# Residue replacements in an 83-residue minibinder against a DNA binding protein

The target is a DNA binding protein; the sequence shown may be one domain of it.

Target sequence: MKLFSVYDKKVMFFDSPFCVENDVQAARAFDQAVNDPRSTLSKYPADFALYYLGEYDSGTGAVMCSDIPRLRHEAMEFVRKSAVGEGHEVSEPTTTLPAAGAEE

Starting minibinder, the first parent sequence: GVLVRLSPRGRRHFRRLARAAGRPAEPDERAFEDPAVLERARAKYRQIVPQFDPDDQPILRRAIEDEASLRGVALAYVRLARQ

Structure prediction before any mutation:
């Protein structure tokens, strides 16, 4: 499985990591969060980016970190053309990604 | 600022976090003029407090919870990330 995190470029922090099978699933989860009006990502999409962190082996529980976080997507890549003029409500703090992003 | 009050180990850890986190970003001190950014920062700094030694934790926690000092913590973090 692959580990990812959303990076807040303004605060300079990685959010809790989440685990999915591949890059396509990660991109879809990120796209959904960017376009969820309850998420902070939708209100400030220019501030966030999706990074690849490494691999997780569910058979052994081993975490294989990449040498550095690797940029996959800027949140702005997924913004629909209406978002710039309609960026509004901030959702609850960063729990909108797949359940793997559940804080704890 | 808050860094002067932390132990040498606490200052080293704070610096390490800032430098690692700053690699993907272009640090921008003006970002913290926005109250929404400061609140996001406060939430994240709360998450790192437990990584510090017990004697440093109340110092850092006080600095991030006090409205007057929070911007100073954020500015220190950003400035270290540029280095």

Every structure and every binding outcome below is inferred by computation, and none has been measured.

## The binder's third helix and the loop after its first

The first mutant, V37L/R40K/K44R, changes three residues on the binder's third helix. Computed binding goes down by a large margin, and the parent sequence stays. In the parent, R40 forms salt bridges with the target's D8 and D47 and lies against T40 and F48, while K44 pairs with D15 and covers V11 and F13. V37 only grazes K10 and V11. The mutant has no reliably predicted placement, so its contacts cannot be compared. Both charged replacements keep their positive charge, so charge alone does not explain the drop, and the three effects cannot be separated.

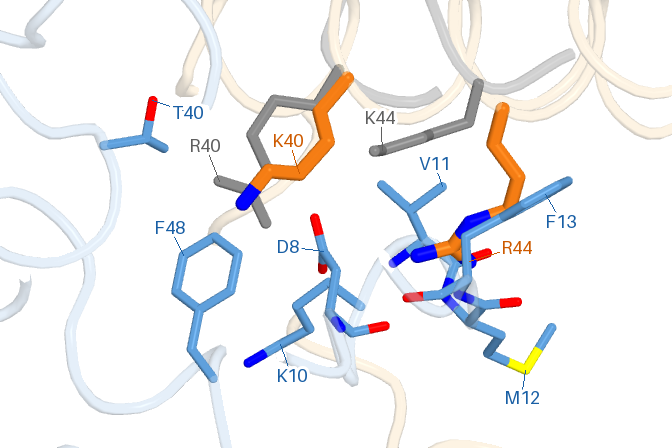
Close-up of R40K and K44R laid onto the parent's pose, with old side chains in gray, new ones in orange and the target's D8, K10, V11, M12, F13, T40 and F48 in blue. The close-ups each come from a single predicted structure, whose polar contacts are dashed; the description keeps to bonds found in a majority of the models.

A25V/D28Y alters the loop after the binder's first helix. This mutant ranks far lower and is not carried forward. A25 is a small residue resting against the target's Y7 and K9, and D28 sits at the edge of the contact, near K10. One possible reason is size, since both replacements are bulkier than what they replace. The prediction gives no dependable pose to test this, and the two changes are not tried apart here.

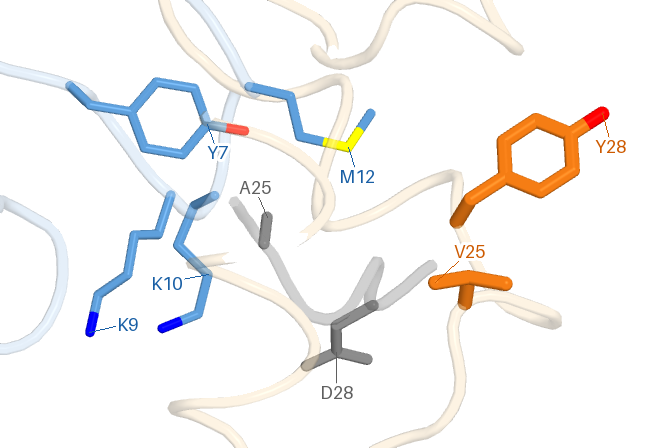
Close-up of A25V and D28Y laid onto the parent's pose, with the target's Y7, K9, K10 and M12 drawn.

R40N/K44I/A81M returns to the third helix and adds a position on the fifth, where A81 touches the target's M12. The combination is predicted to be strongly harmful, and the parent sequence is kept. Neither asparagine nor isoleucine carries a charge, so the salt bridges from R40 to D8 and D47, and from K44 to D15, cannot form. That loss probably contributes, though A81M may also play a part, and the mutant's position on the target is too uncertain to read.

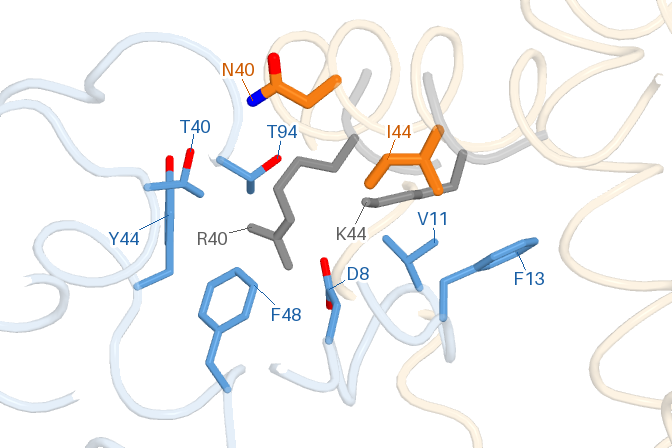
Close-up of R40N and K44I laid onto the parent's pose, with the target's D8, V11, F13, T40, Y44, F48 and T94 drawn.

V37S is a single replacement on the third helix. Computed binding again goes down by a large margin, so V37 remains. This valine makes only slight contact with the target's K10 and V11. Serine is smaller and more polar, which likely suits V11 less well, but so light a contact does not account for so large a drop. With no trustworthy pose for the mutant, the rest stays unexplained.

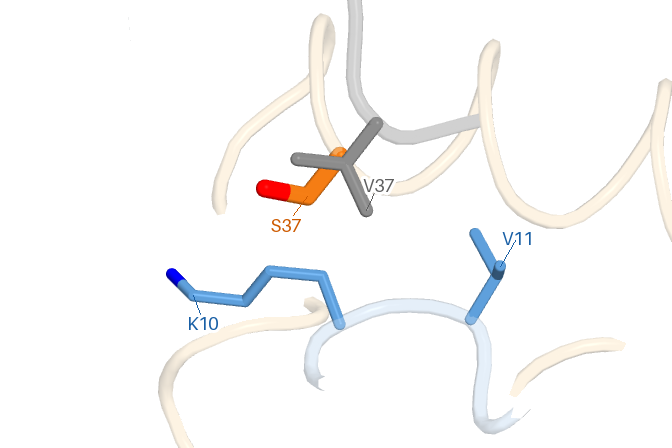
Close-up of V37S, with the target's K10 and V11 drawn.

R40K/Y45K places two lysines on the third helix. The mutant ranks far lower, and neither change is kept. R40 holds the target's D8 and D47 in the parent; Y45 has no steady partner there. Lysine at 40 preserves the charge but not arginine's larger head group, which may matter beside two acidic residues. Y45K also swaps an aromatic side chain for a charged one, so the blame cannot be assigned, and the predicted pose is again unreliable.

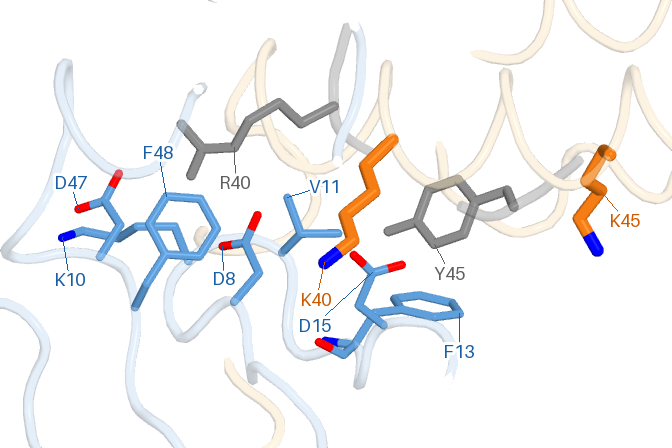
Close-up of R40K and Y45K laid onto the parent's pose, with the target's D8, K10, V11, F13, D15, D47 and F48 drawn.

A21I/R40N/K44N joins a first-helix position to two on the third. It is predicted to be very harmful, and the parent sequence stands. A21 touches the target's M12, and its backbone hydrogen-bonds to Y7. At 40 and 44, asparagine removes the positive charges that face D8, D47 and D15, a likely part of the cost. Isoleucine's added bulk at 21 could contribute too, but the model settles on no clear arrangement that would show it.

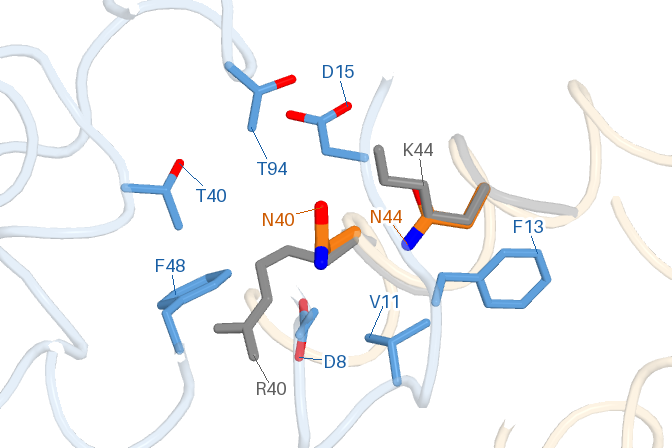
Close-up of R40N and K44N laid onto the parent's pose, with the target's D8, V11, F13, D15, T40, F48 and T94 drawn.

## The fifth helix and position 24

V78L is a single replacement on the binder's fifth helix. Computed binding goes up, and L78 joins the parent sequence. Valine and leucine both rest against the target's M12, so the partner is unchanged. Leucine is the larger nonpolar side chain and probably covers that methionine better. Elsewhere, A25 loses its contact with Y7, which evidently does not cancel the gain.

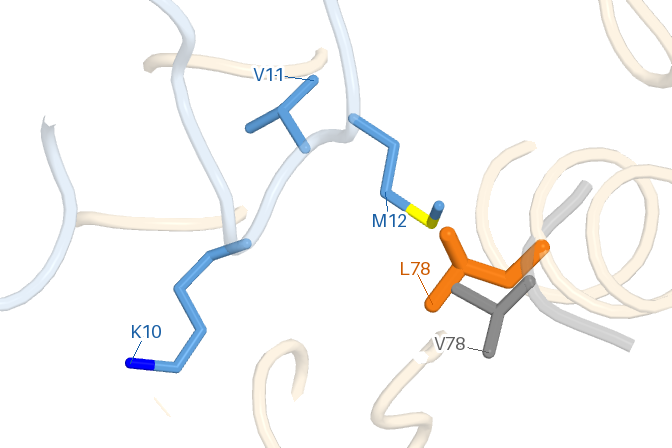
Close-up of V78L, with the target's K10, V11 and M12 drawn.

P24A, near the end of the first helix, is tried alone on the parent carrying L78. The mutant ranks lower, and P24 stays. Proline lies against the target's Y7, F14 and Y51; alanine keeps Y7 and F14 but loses Y51. The smaller side chain likely leaves some of this aromatic surface uncovered. A new contact between A21 and M12 does not make up for it.

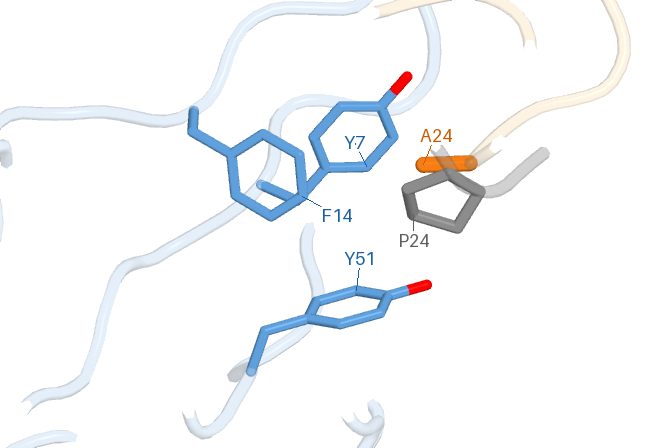
Close-up of P24A, with the target's Y7, F14 and Y51 drawn.

E33D/Y77L pairs a second-helix change with one on the fifth helix. Computed binding goes up, and both replacements are carried forward. Position 33 has no steady target contact before or after. Y77 hydrogen-bonds to the backbone of the target's M12 and touches F13; L77 gives up the hydrogen bond and keeps F13. A21 gains M12 and F13, while K44 loses its salt bridge with D15 and A81 loses M12. A fully nonpolar side chain may suit this patch, but Y77L is not tested without E33D.

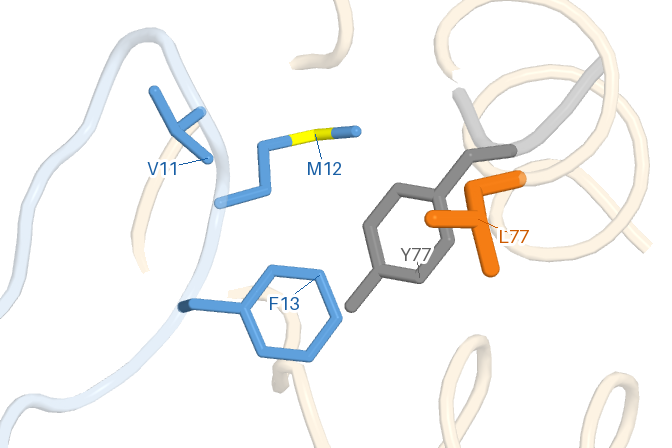
Close-up of Y77L, with the target's V11, M12 and F13 drawn.

P24A is now repeated on the parent carrying D33, L77 and L78. It ranks lower here as well, and P24 is retained. This time alanine keeps only the target's Y7, losing both F14 and Y51, and A21 loses F13. The inference from the earlier background holds: alanine is probably too small to cover these aromatic residues.

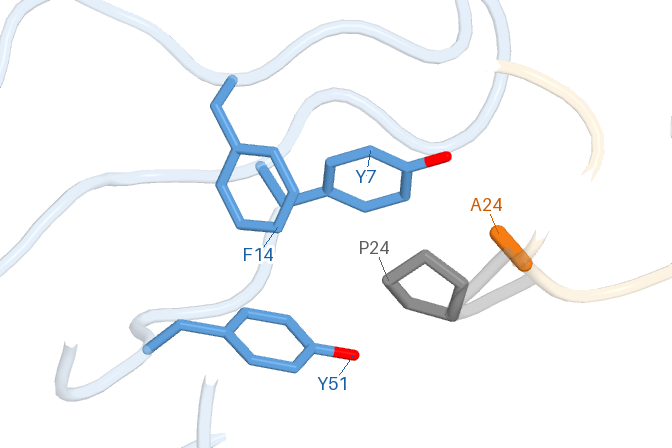
Close-up of P24A in the updated parent, with the target's Y7, F14 and Y51 drawn.

## The first and second helices, with the loop between them

A20V/P24V/F32V puts valine at two first-helix positions and one on the second helix. Computed binding goes up, and all three replacements enter the parent sequence. V24 keeps the contacts with the target's Y7, F14 and Y51, and its backbone gains a hydrogen bond to Y51. Position 20 touches nothing before or after, and F32 gives up V11. Elsewhere, K44 regains V11 and its salt bridge with D15, and L77 reaches M12, while A21 loses F13, A25 loses K9 and R40 loses T40. Valine's nonpolar bulk plausibly suits position 24, but the three changes come as a set.

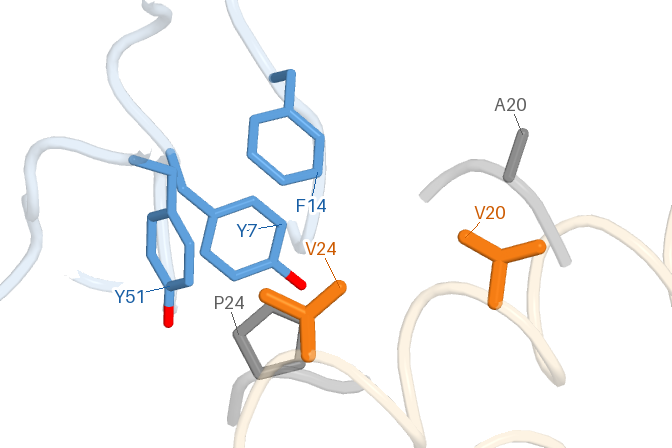
Close-up of A20V and P24V, with the target's Y7, F14 and Y51 drawn.

R23K/A41R changes one residue on the first helix and one on the third. The mutant ranks far lower and is dropped. R23 lies at the fringe, by the target's I68, whereas A41 sits directly against V11. Arginine at 41 sets a large, charged side chain where a small one meets a nonpolar residue, a plausible source of trouble. The pose is too uncertain to confirm this, and R23K is not separated from it.

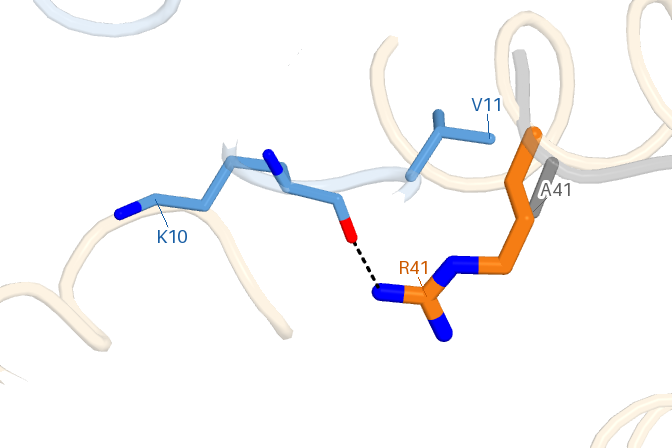
Close-up of A41R, with the target's K10 and V11 drawn.

V2I falls in the loop at the start of the binder. Computed binding goes down, so V2 stays. Neither valine nor isoleucine has a steady contact with the target, and no other contact changes. The interface therefore offers no explanation.

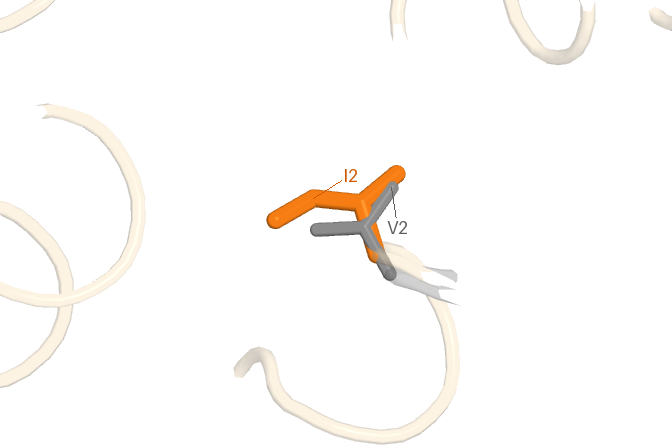
Close-up of V2I, with no target residue close enough to be drawn.

V24A/V32F/L70V spans the first, second and fifth helices, and F32 restores the starting residue. Computed binding goes down sharply, and the parent sequence is unchanged. A24 keeps the target's Y7 and F14 but loses Y51, along with the backbone hydrogen bond to it. F32 gains K10, A25 gains Y7 and K9, and position 70 has no steady contact either way. Alanine's small size again fits the lost cover over Y51, though the companion changes may share the blame.

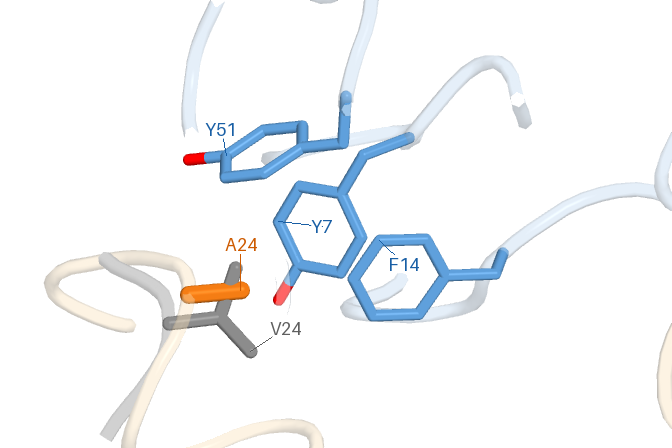
Close-up of V24A, with the target's Y7, F14 and Y51 drawn.

V20A/E26L/R30S touches the first helix, the loop after it and the second helix; A20 restores the starting residue. The mutant ranks higher, and all three replacements are carried forward. E26 has no steady partner, while L26 reaches the target's M12, a sensible match of nonpolar side chains. Positions 20 and 30 make no steady contact before or after. The backbone of A25 gains a hydrogen bond to Y7, and P27 gains K10. The contacts point towards E26L, but it is not tested alone.

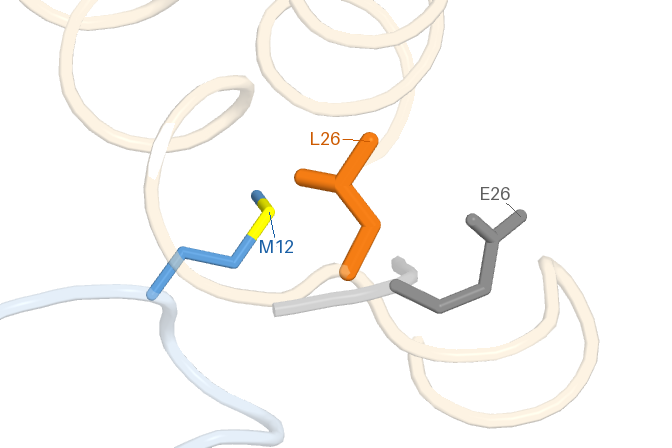
Close-up of E26L, with the target's M12 drawn.

## Across the first three helices

L17F/A31V/R40F makes one change on each of the first three helices. It is predicted to be severely harmful, and none of it is kept. L17 touches the target's F13, A31 touches K10, and R40 bridges D8 and D47 while lying against T40 and F48. Phenylalanine has no charge to offer those acidic residues, which probably hurts. The other two changes could add to the loss, and no dependable pose is available to divide it.

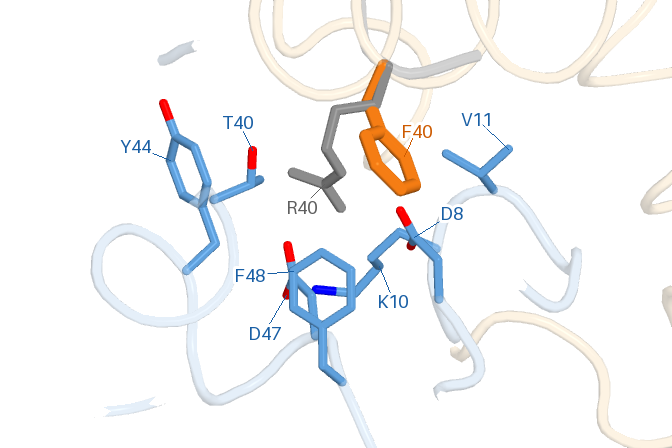
Close-up of R40F laid onto the parent's pose, with the target's D8, K10, V11, T40, Y44, D47 and F48 drawn.

A25V/A41Q enlarges two small residues, one in the loop after the first helix and one on the third. Computed binding goes down by a large margin, and the parent sequence stays. Here the pose is readable: V25 keeps its backbone hydrogen bond to the target's Y7 and gains K9, and Q41 still touches V11. The visible loss is elsewhere, where the side chain of K44 no longer hydrogen-bonds to the backbone of F14. That seems too little to explain the size of the drop.

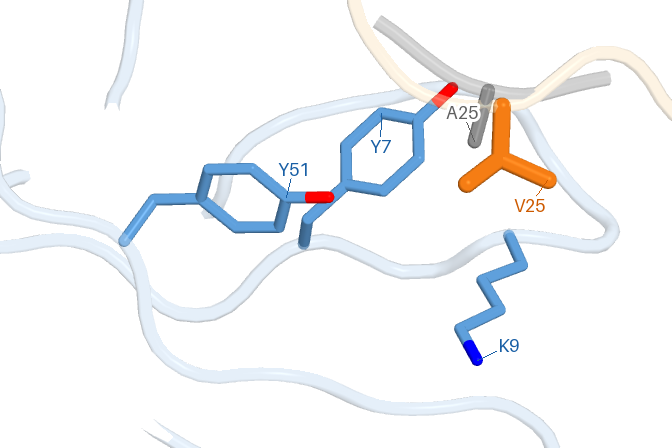
Close-up of A25V, with the target's Y7, K9 and Y51 drawn.

## The whole interface

The overall best design is the parent sequence that remains, carrying P24V/E26L/R30S/F32V/E33D/Y77L/V78L relative to the start. It ranks far higher than the starting minibinder, and its predicted interface is confident.

Final sequence: GVLVRLSPRGRRHFRRLARAAGRVALPDESAVDDPAVLERARAKYRQIVPQFDPDDQPILRRAIEDEASLRGVALALLRLARQ

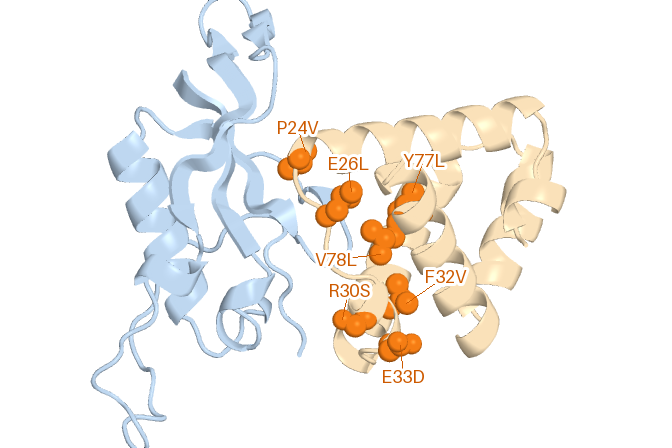
The whole final complex, with the target in pale blue, the binder in pale orange and the side chains that differ from the start as orange spheres.

## What this target wants from a binder

The predictions favor a positively charged anchor on the third helix. R40 faces the target's D8 and D47, and K44 faces D15 while also covering V11 and F13. Every mutant that changes either residue ranks far lower, including those with the conservative swaps R40K and K44R, but always with companions, so the cost of each change alone is unknown.

Around that anchor, the predictions favor nonpolar side chains. Position 24 needs enough bulk to cover Y7, F14 and Y51: alanine alone ranks below proline in two backgrounds, and valine arrives within a helpful set. L78 over M12 has the support of a single replacement. L77, near M12 and F13, and L26, on M12, fit the same pattern but come with other changes. V37 is best left as valine, since serine alone is predicted to be very harmful, for reasons its light contacts do not fully show.

The small residues A21, A25 and A41 also look worth keeping. Larger replacements there appear only in mutants that rank far lower, though never alone. Finally, V2I is a caution that a position without target contacts is not automatically free to change.